Side-chain changes in a nanobody against the aspartate carbamoyltransferase regulatory chain

The starting design is a 119-residue nanobody modelled against the regulatory chain of aspartate carbamoyltransferase (UniProt Q9YBD5).

Target: MEGEGLLVRKIRSGVVIDHIPPGRAFTMLKALGLLPPRGYRWRIAVVINAESSKLGRKDILKIEGYKPRQRDLEVLGIIAPGATFNVIEDYKVVEKVKLKLPEESQGVLRCPNPTCITRKEREKAVSKMVLVSQDPPAYRCVYCGTTVMGDEIHDLISP

Starting design: EVQLVESGGGVVQPGGSLRLSCAASGFYFSQEAMSWVRQAPGKGPEWVSSIWSREGRTIYADSVKGRFTISRDNSKNTLYLQMNSLRPEDTALYYCAKDFYSWEKHDWSSQGTLVTVSS

Structure prediction before any mutation:
């Protein structure tokens, strides 16, 4: 209780994302559309560079009242695979999910190649990016073969 | 709110050079990929070049590859396009855009910067 309460208080309901690799909490907020001023709709606590027995250092993100969509879990898994996603109800963890890189992404990761068929509005083709490496993370567009890896992937998350 | 202000356009002879600048504010510039797009009279927007957010990879339209160079200075929140060996078909209104995707909406918040290449 005391050690847990030193940095961030408990939340009654919402989401706690723990074991985030250092430096990625703000990337998550940006990708979810939760940076200010829009983020003021929720009560958000961000802990940057906390000590972690699992990672050495970590970020922590707490979002009170937040109810994630399935797309949100995909986005978070792309940004911080291995992080722990906790759903909180009545101050208790009711669901715990380990975030992971999706094997494929349709519509969340968009191909950055402007000449790709998926970028032509009249074609209505949805981007399909497939995982081709876990470490470092890498995705390849199934239509044009464009490959991105590492932190480049984060620039491909469609708003 | 996102603000992008283009400058550096002008009238040049074929074979000439220009350097365009894009001053950015209202977002975390160093965290965003950026693009240059152009629109010739009577035509739809045409993507020119993009650069990833960090010491980022660059990509170019085939029509400008080898002649144009995109670059960025994150300390000045500024995006650049060095245009060399200019041709009449490069005549267009040039815009910068956040990320790889936002230019597709055709909703320009800025006036762009006009480049005219005339013989």
């Amino acid at each position: 209780m005391e050690g847990e309460g030193l940095l961030v208080r408990k939340i009654r309901s919402g989401v706690v994302i723990d074991h985030i690799p250092p430096g990625r909490a703000f990337t998550m907020l940006k990708a979810l559309g939760l940076l200010p001023p829009r983020g003021y709709r929720w009560r958000i606590a961000v802990v940057i560079n906390a000590e972690s027995s699992k990672l050495g250092r970590k970020d922590i993100l707490k979002i009170e009242g937040y109810k994630p969509r399935q797309r949100d879990l995909e986005v978070l898994g792309i940004i911080a695979p291995g992080a722990t996603f906790n759903v909180i109800e009545d101050y208790k963890v009711v669901e715990k999910v380990k975030l992971k890189l999706p094997e494929e992404s349709q519509g969340v990761l968009r191909c950055p190649n402007p000449t790709c068929i998926t970028r032509k509005e009249r074609e209505k083709a949805v981007s399909k990016m497939v995982l081709v490496s876990q470490d470092p993370p890498a995705y390849r567009c199934v239509y044009c073969g464009t490959t991105v890896m590492g932190d480049e992937i984060h620039d491909l998350i469609s708003p | 709110e996102v603000q992008l202000v283009e400058s550096g356009g002008g009238v040049v002879q074929p074979g000439g050079s220009l350097r365009l600048s894009c001053a950015a504010s209202g977002f975390y510039f160093s965290q965003e990929a950026m693009s240059w797009v152009r629109q010739a009279p009577g035509k739809g927007p045409e993507w020119v070049s993009s650069i990833w957010s960090r010491e980022g990879r660059t990509i170019y339209a085939d029509s400008v590859k080898g002649r144009f160079t995109i670059s960025r200075d994150n300390s000045k929140n500024t995006l650049y396009l060095q245009m060399n060996s200019l041709r009449p078909e490069d005549t267009a209104l040039y815009y910068c855009a956040k990320d790889f995707y936002s230019w597709e909406k055709h909703d320009w918040s800025s006036q762009g910067t006009l480049v005219t290449v005339s013989s």

Numbering is sequential along each chain and follows no antibody scheme. The binder's Ala33, Trp52, Ser53, Arg54 and Arg57 gather around the target's helical residues Asp151, Glu152, Asp155 and Leu156. Its Phe100, Tyr101 and Glu104 cover a patch that includes target Arg110 and Arg119, while its Glu32 pairs with target Lys30. All structures here, and all effects on binding, are computed rather than measured. Each step is compared with the baseline, the best design so far.

Step 1. S53Y replaces a serine that hydrogen-bonds to target Asp155 through both backbone and side chain. With this change, the complex is predicted to form far less readily. No reliable pose emerges, so the serine stays. A bulky ring probably cannot fit where the small hydroxyl meets the aspartate.

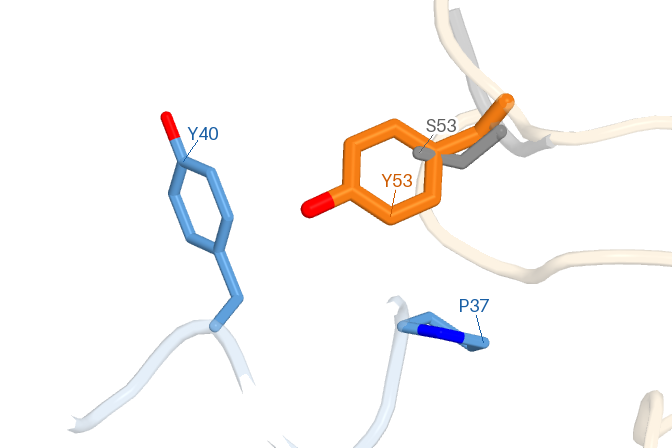
S53Y with the old binder overlaid on the new pose, showing the old side chain in gray, the new one in orange and target Pro37 and Tyr40 in blue. Throughout, dashed lines are the polar contacts of just the one model drawn; the description keeps to bonds found in a majority of the models.

Step 2. I59M changes an isoleucine that only grazes target Pro112 and Pro114. According to the prediction, it makes the binder better at holding the target, and it joins the baseline. Met59 rests against Pro112, suggesting that a longer, unbranched side chain reaches this nonpolar ring more easily.

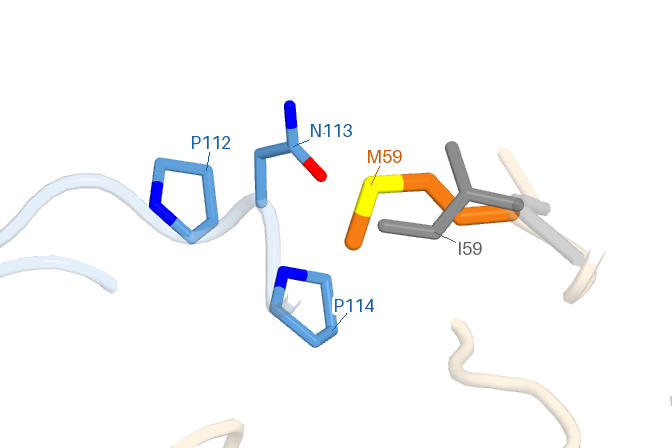
I59M beside target Pro112, Asn113 and Pro114.

Step 3. E55Y replaces a glutamate in faint contact with target Glu152. In this binder, it has essentially no effect on modelled binding and is not kept. Tyr55 hydrogen-bonds to target Asp151 and lies against it and Glu152. Losses elsewhere, including binder Trp52's contact with target Val148 and binder Phe100's with target Leu156, may cancel the gains.

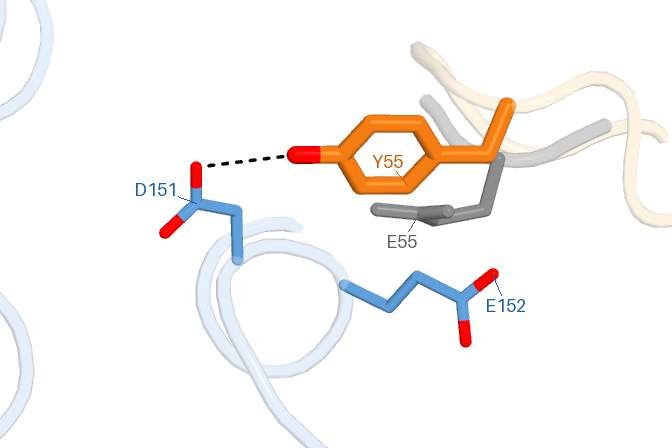
E55Y beside target Asp151 and Glu152.

Step 4. R57H alters an arginine that forms a salt bridge with target Glu152 and a hydrogen bond to the backbone of target Thr147. When it enters the baseline, predicted binding is greatly weakened, so Arg57 stays. The variant cannot be placed with confidence. Histidine, shorter and mostly uncharged, likely lacks the reach and charge that suit this acidic site.

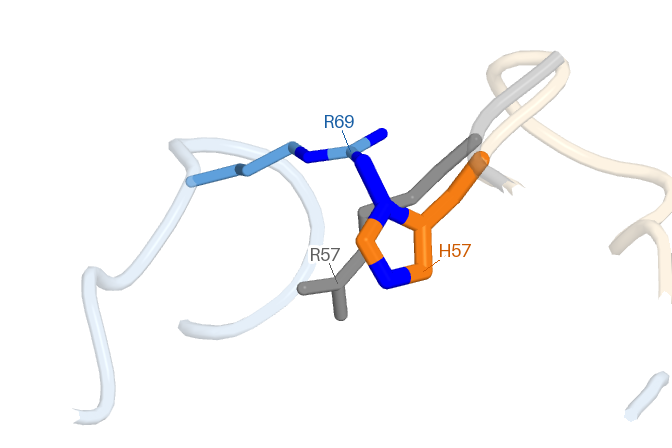
R57H near target Arg69, with the old binder overlaid on the new pose.

Step 5. A33V enlarges an alanine that sits against target Asp155. If the binder takes this change, its complex is expected to form much less readily, and the alanine is retained. The resulting pose is uncertain, but the space beside Asp155 may be too tight for a branched side chain.

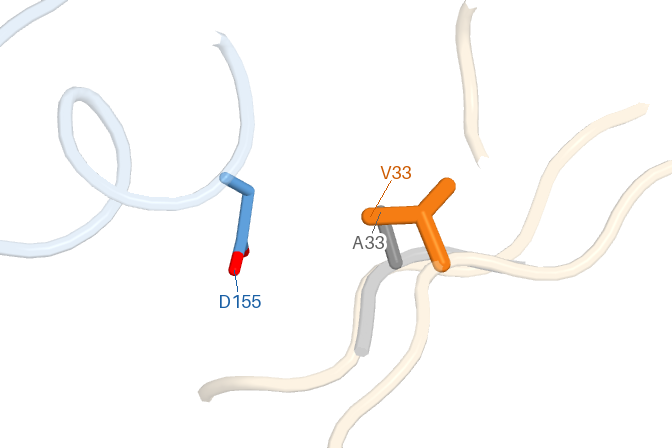
A33V beside target Asp155.

Step 6. E104M replaces a glutamate that forms salt bridges with target Arg110 and Arg119. The computation makes this binder far worse at holding the target, and the baseline stands. There is no dependable pose to inspect, though a neutral methionine presumably cannot replace the attraction to these arginines.

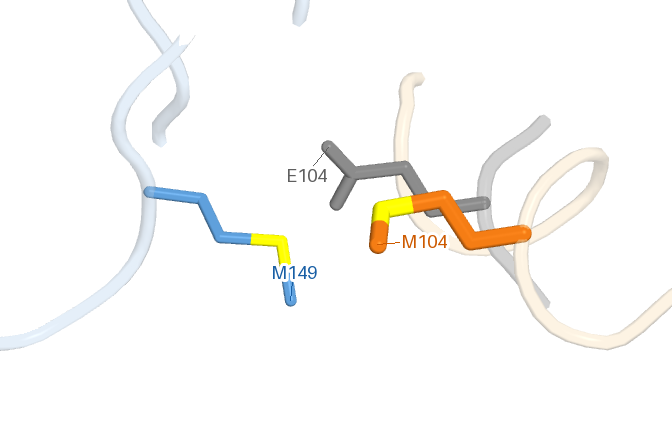
E104M near target Met149, with the old binder overlaid on the new pose.

Step 7. W52Y changes a tryptophan that touches target Pro112, Val148, Glu152, Asp155 and Leu156 and hydrogen-bonds to the Glu152 backbone. Introduced into this binder, it improves predicted binding and is carried forward with I59M. Tyr52 keeps only the packing against Val148, Glu152 and Asp155, while binder Arg57 now also leans on Glu152. The smaller ring may fit more comfortably, but the contacts alone do not explain the gain.

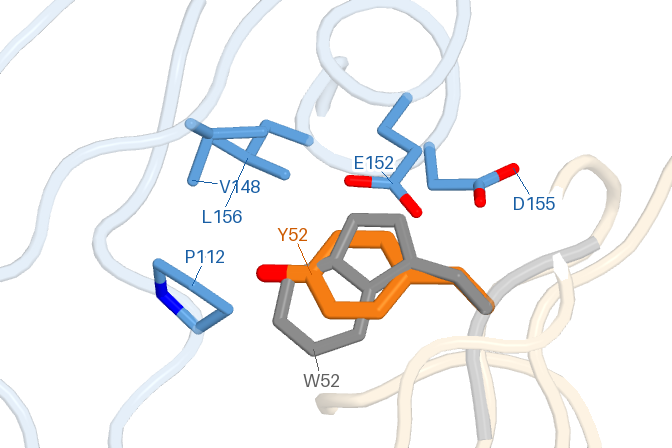
W52Y among target Pro112, Val148, Glu152, Asp155 and Leu156.

Step 8. E32I and Y52H come together. Binder Glu32 lies against target Lys30 in a salt bridge, and binder Tyr52 touches target Val148, Glu152 and Asp155. With both introduced, computed binding is sharply weakened, and neither is kept. No trustworthy pose results. The cause could be the missing charge, the smaller ring or both, since neither change is tested alone.

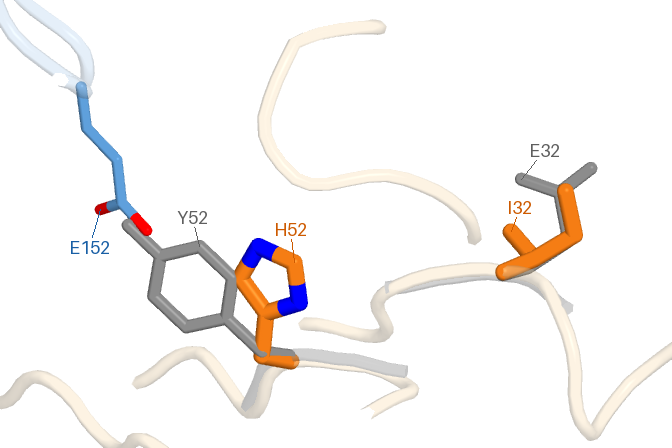
Y52H and E32I with target Glu152, the old binder overlaid on the new pose.

Step 9. A33E returns to the alanine next to target Asp155. With glutamate here, the complex is predicted to form far less readily, so Ala33 again stays. The binder's placement is unreliable. Charge repulsion may contribute, but neutral valine also fares badly, which points to size as the shared problem.

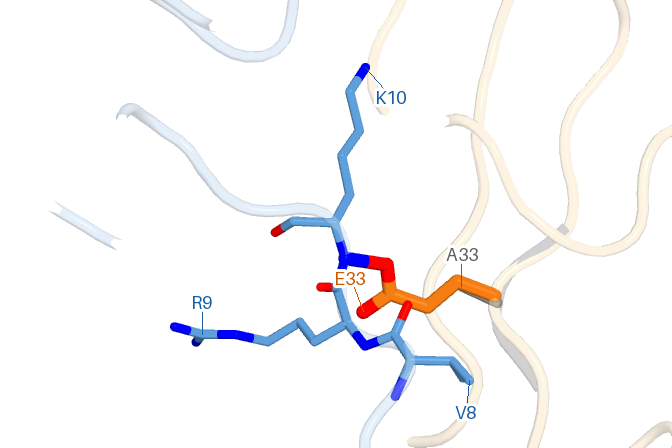
A33E near target Val8, Arg9 and Lys10, with the old binder overlaid on the new pose.

Step 10. G56K replaces a glycine with no consistent target contact. According to the prediction, the binder is no better or worse at holding the target, and the baseline is unchanged. Lys56 finds no steady partner either, which may explain the result. Elsewhere, binder Lys105 gains a salt bridge with target Glu121, while binder Arg57 loses its bond to target Thr147.

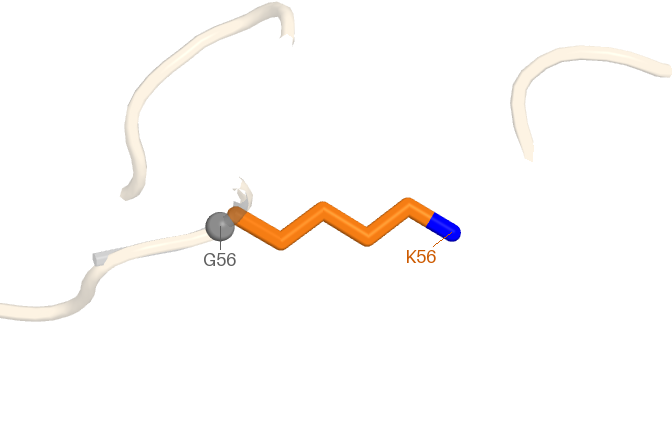
G56K, with no target residue close enough to draw.

Step 11. E55S shortens the glutamate that brushes target Glu152. In this binder it slightly improves modelled binding, and it joins the baseline. Ser55 nestles against Glu152 and hydrogen-bonds to it. Trading a negative charge for a small hydrogen-bond donor plausibly suits this acidic neighbour.

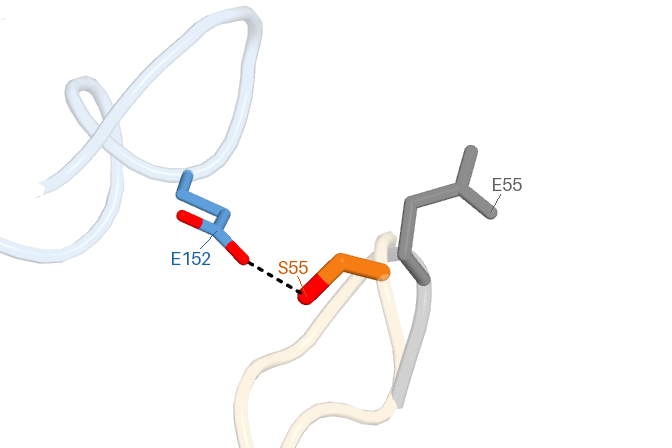
E55S beside target Glu152.

Step 12. S55H replaces that serine, now bonded to target Glu152. When it enters the baseline, predicted binding is slightly weakened, so Ser55 remains. His55 still touches Glu152 but hydrogen-bonds to target Asp151 instead. Some contacts appear elsewhere, while those with target Thr147 and Val148 and that of binder Met59 with target Pro112 are lost. As with tyrosine here, a ring seems to gain local contacts at its neighbours' expense.

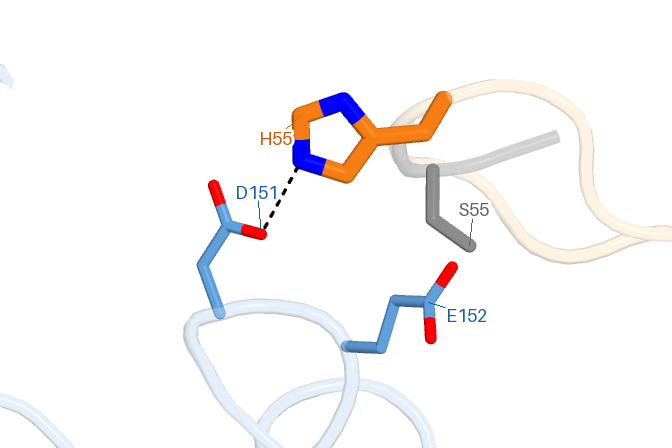
S55H beside target Asp151 and Glu152.

Step 13. R54H changes an arginine that, in the current baseline, hydrogen-bonds to target Thr27, rests on target Asp151 and forms a salt bridge with target Asp155. The complex is expected to form about as readily, and the change is not adopted. His54 keeps only the Asp151 contact, suggesting that the arginine's polar links add little overall.

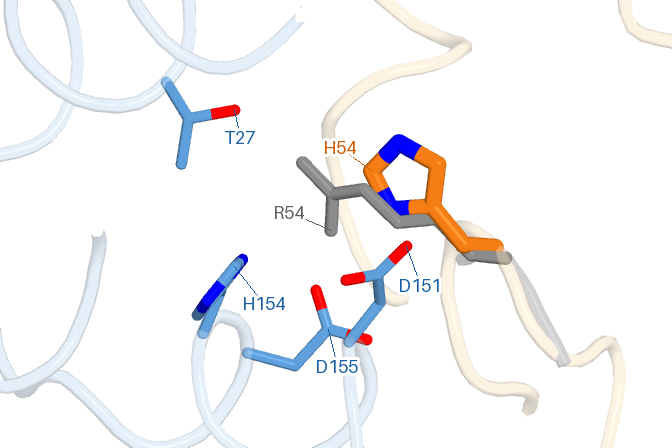
R54H among target Thr27, Asp151, His154 and Asp155.

Step 14. E104Y revisits the glutamate paired with target Arg110 and Arg119. By the prediction, it makes the binder worse at holding the target, so Glu104 stays. Tyr104 instead touches and hydrogen-bonds to target Glu121, and binder Tyr52 and Met59 lose packing. Together with E104M, this suggests that negative charge matters here.

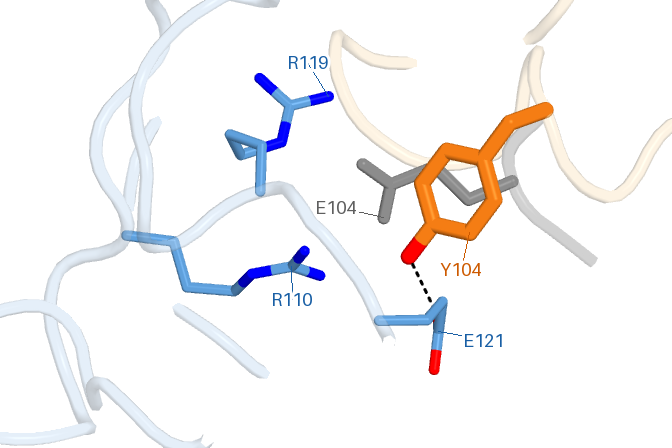
E104Y beside target Arg110, Arg119 and Glu121.

The best design of the series carries W52Y, E55S and I59M. It is predicted to bind far better than the starting design, with a confidently modelled interface.

Final design: EVQLVESGGGVVQPGGSLRLSCAASGFYFSQEAMSWVRQAPGKGPEWVSSIYSRSGRTMYADSVKGRFTISRDNSKNTLYLQMNSLRPEDTALYYCAKDFYSWEKHDWSSQGTLVTVSS

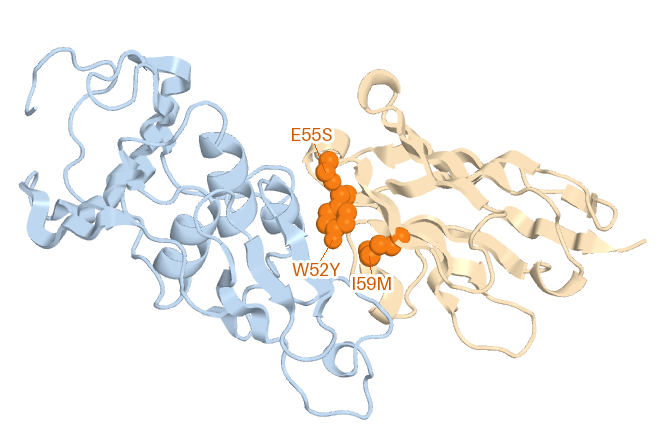
The whole final complex, with the target in pale blue, the binder in pale orange and side chains that differ from the start as orange spheres.

Against this target, the predictions favor matched charges and a close fit. Around the target's acidic Glu152 and Asp155, they favor a binder with small residues at Ala33 and Ser53, a long positive side chain at Arg57, tyrosine over tryptophan at position 52 and, by a slight margin, serine at position 55. Target Arg110 and Arg119 are best met by the binder's acidic Glu104, alongside its aromatic Phe100 and Tyr101, which are not varied here. Target Pro112 is better served by methionine than isoleucine at binder position 59. Binder Glu32 is prudent to keep opposite target Lys30, although its role is not isolated, while binder positions 54 and 56 tolerate the changes tried. The predictions argue against adding bulk at binder positions 33 and 53, and against giving up the charged side chains at 57 and 104.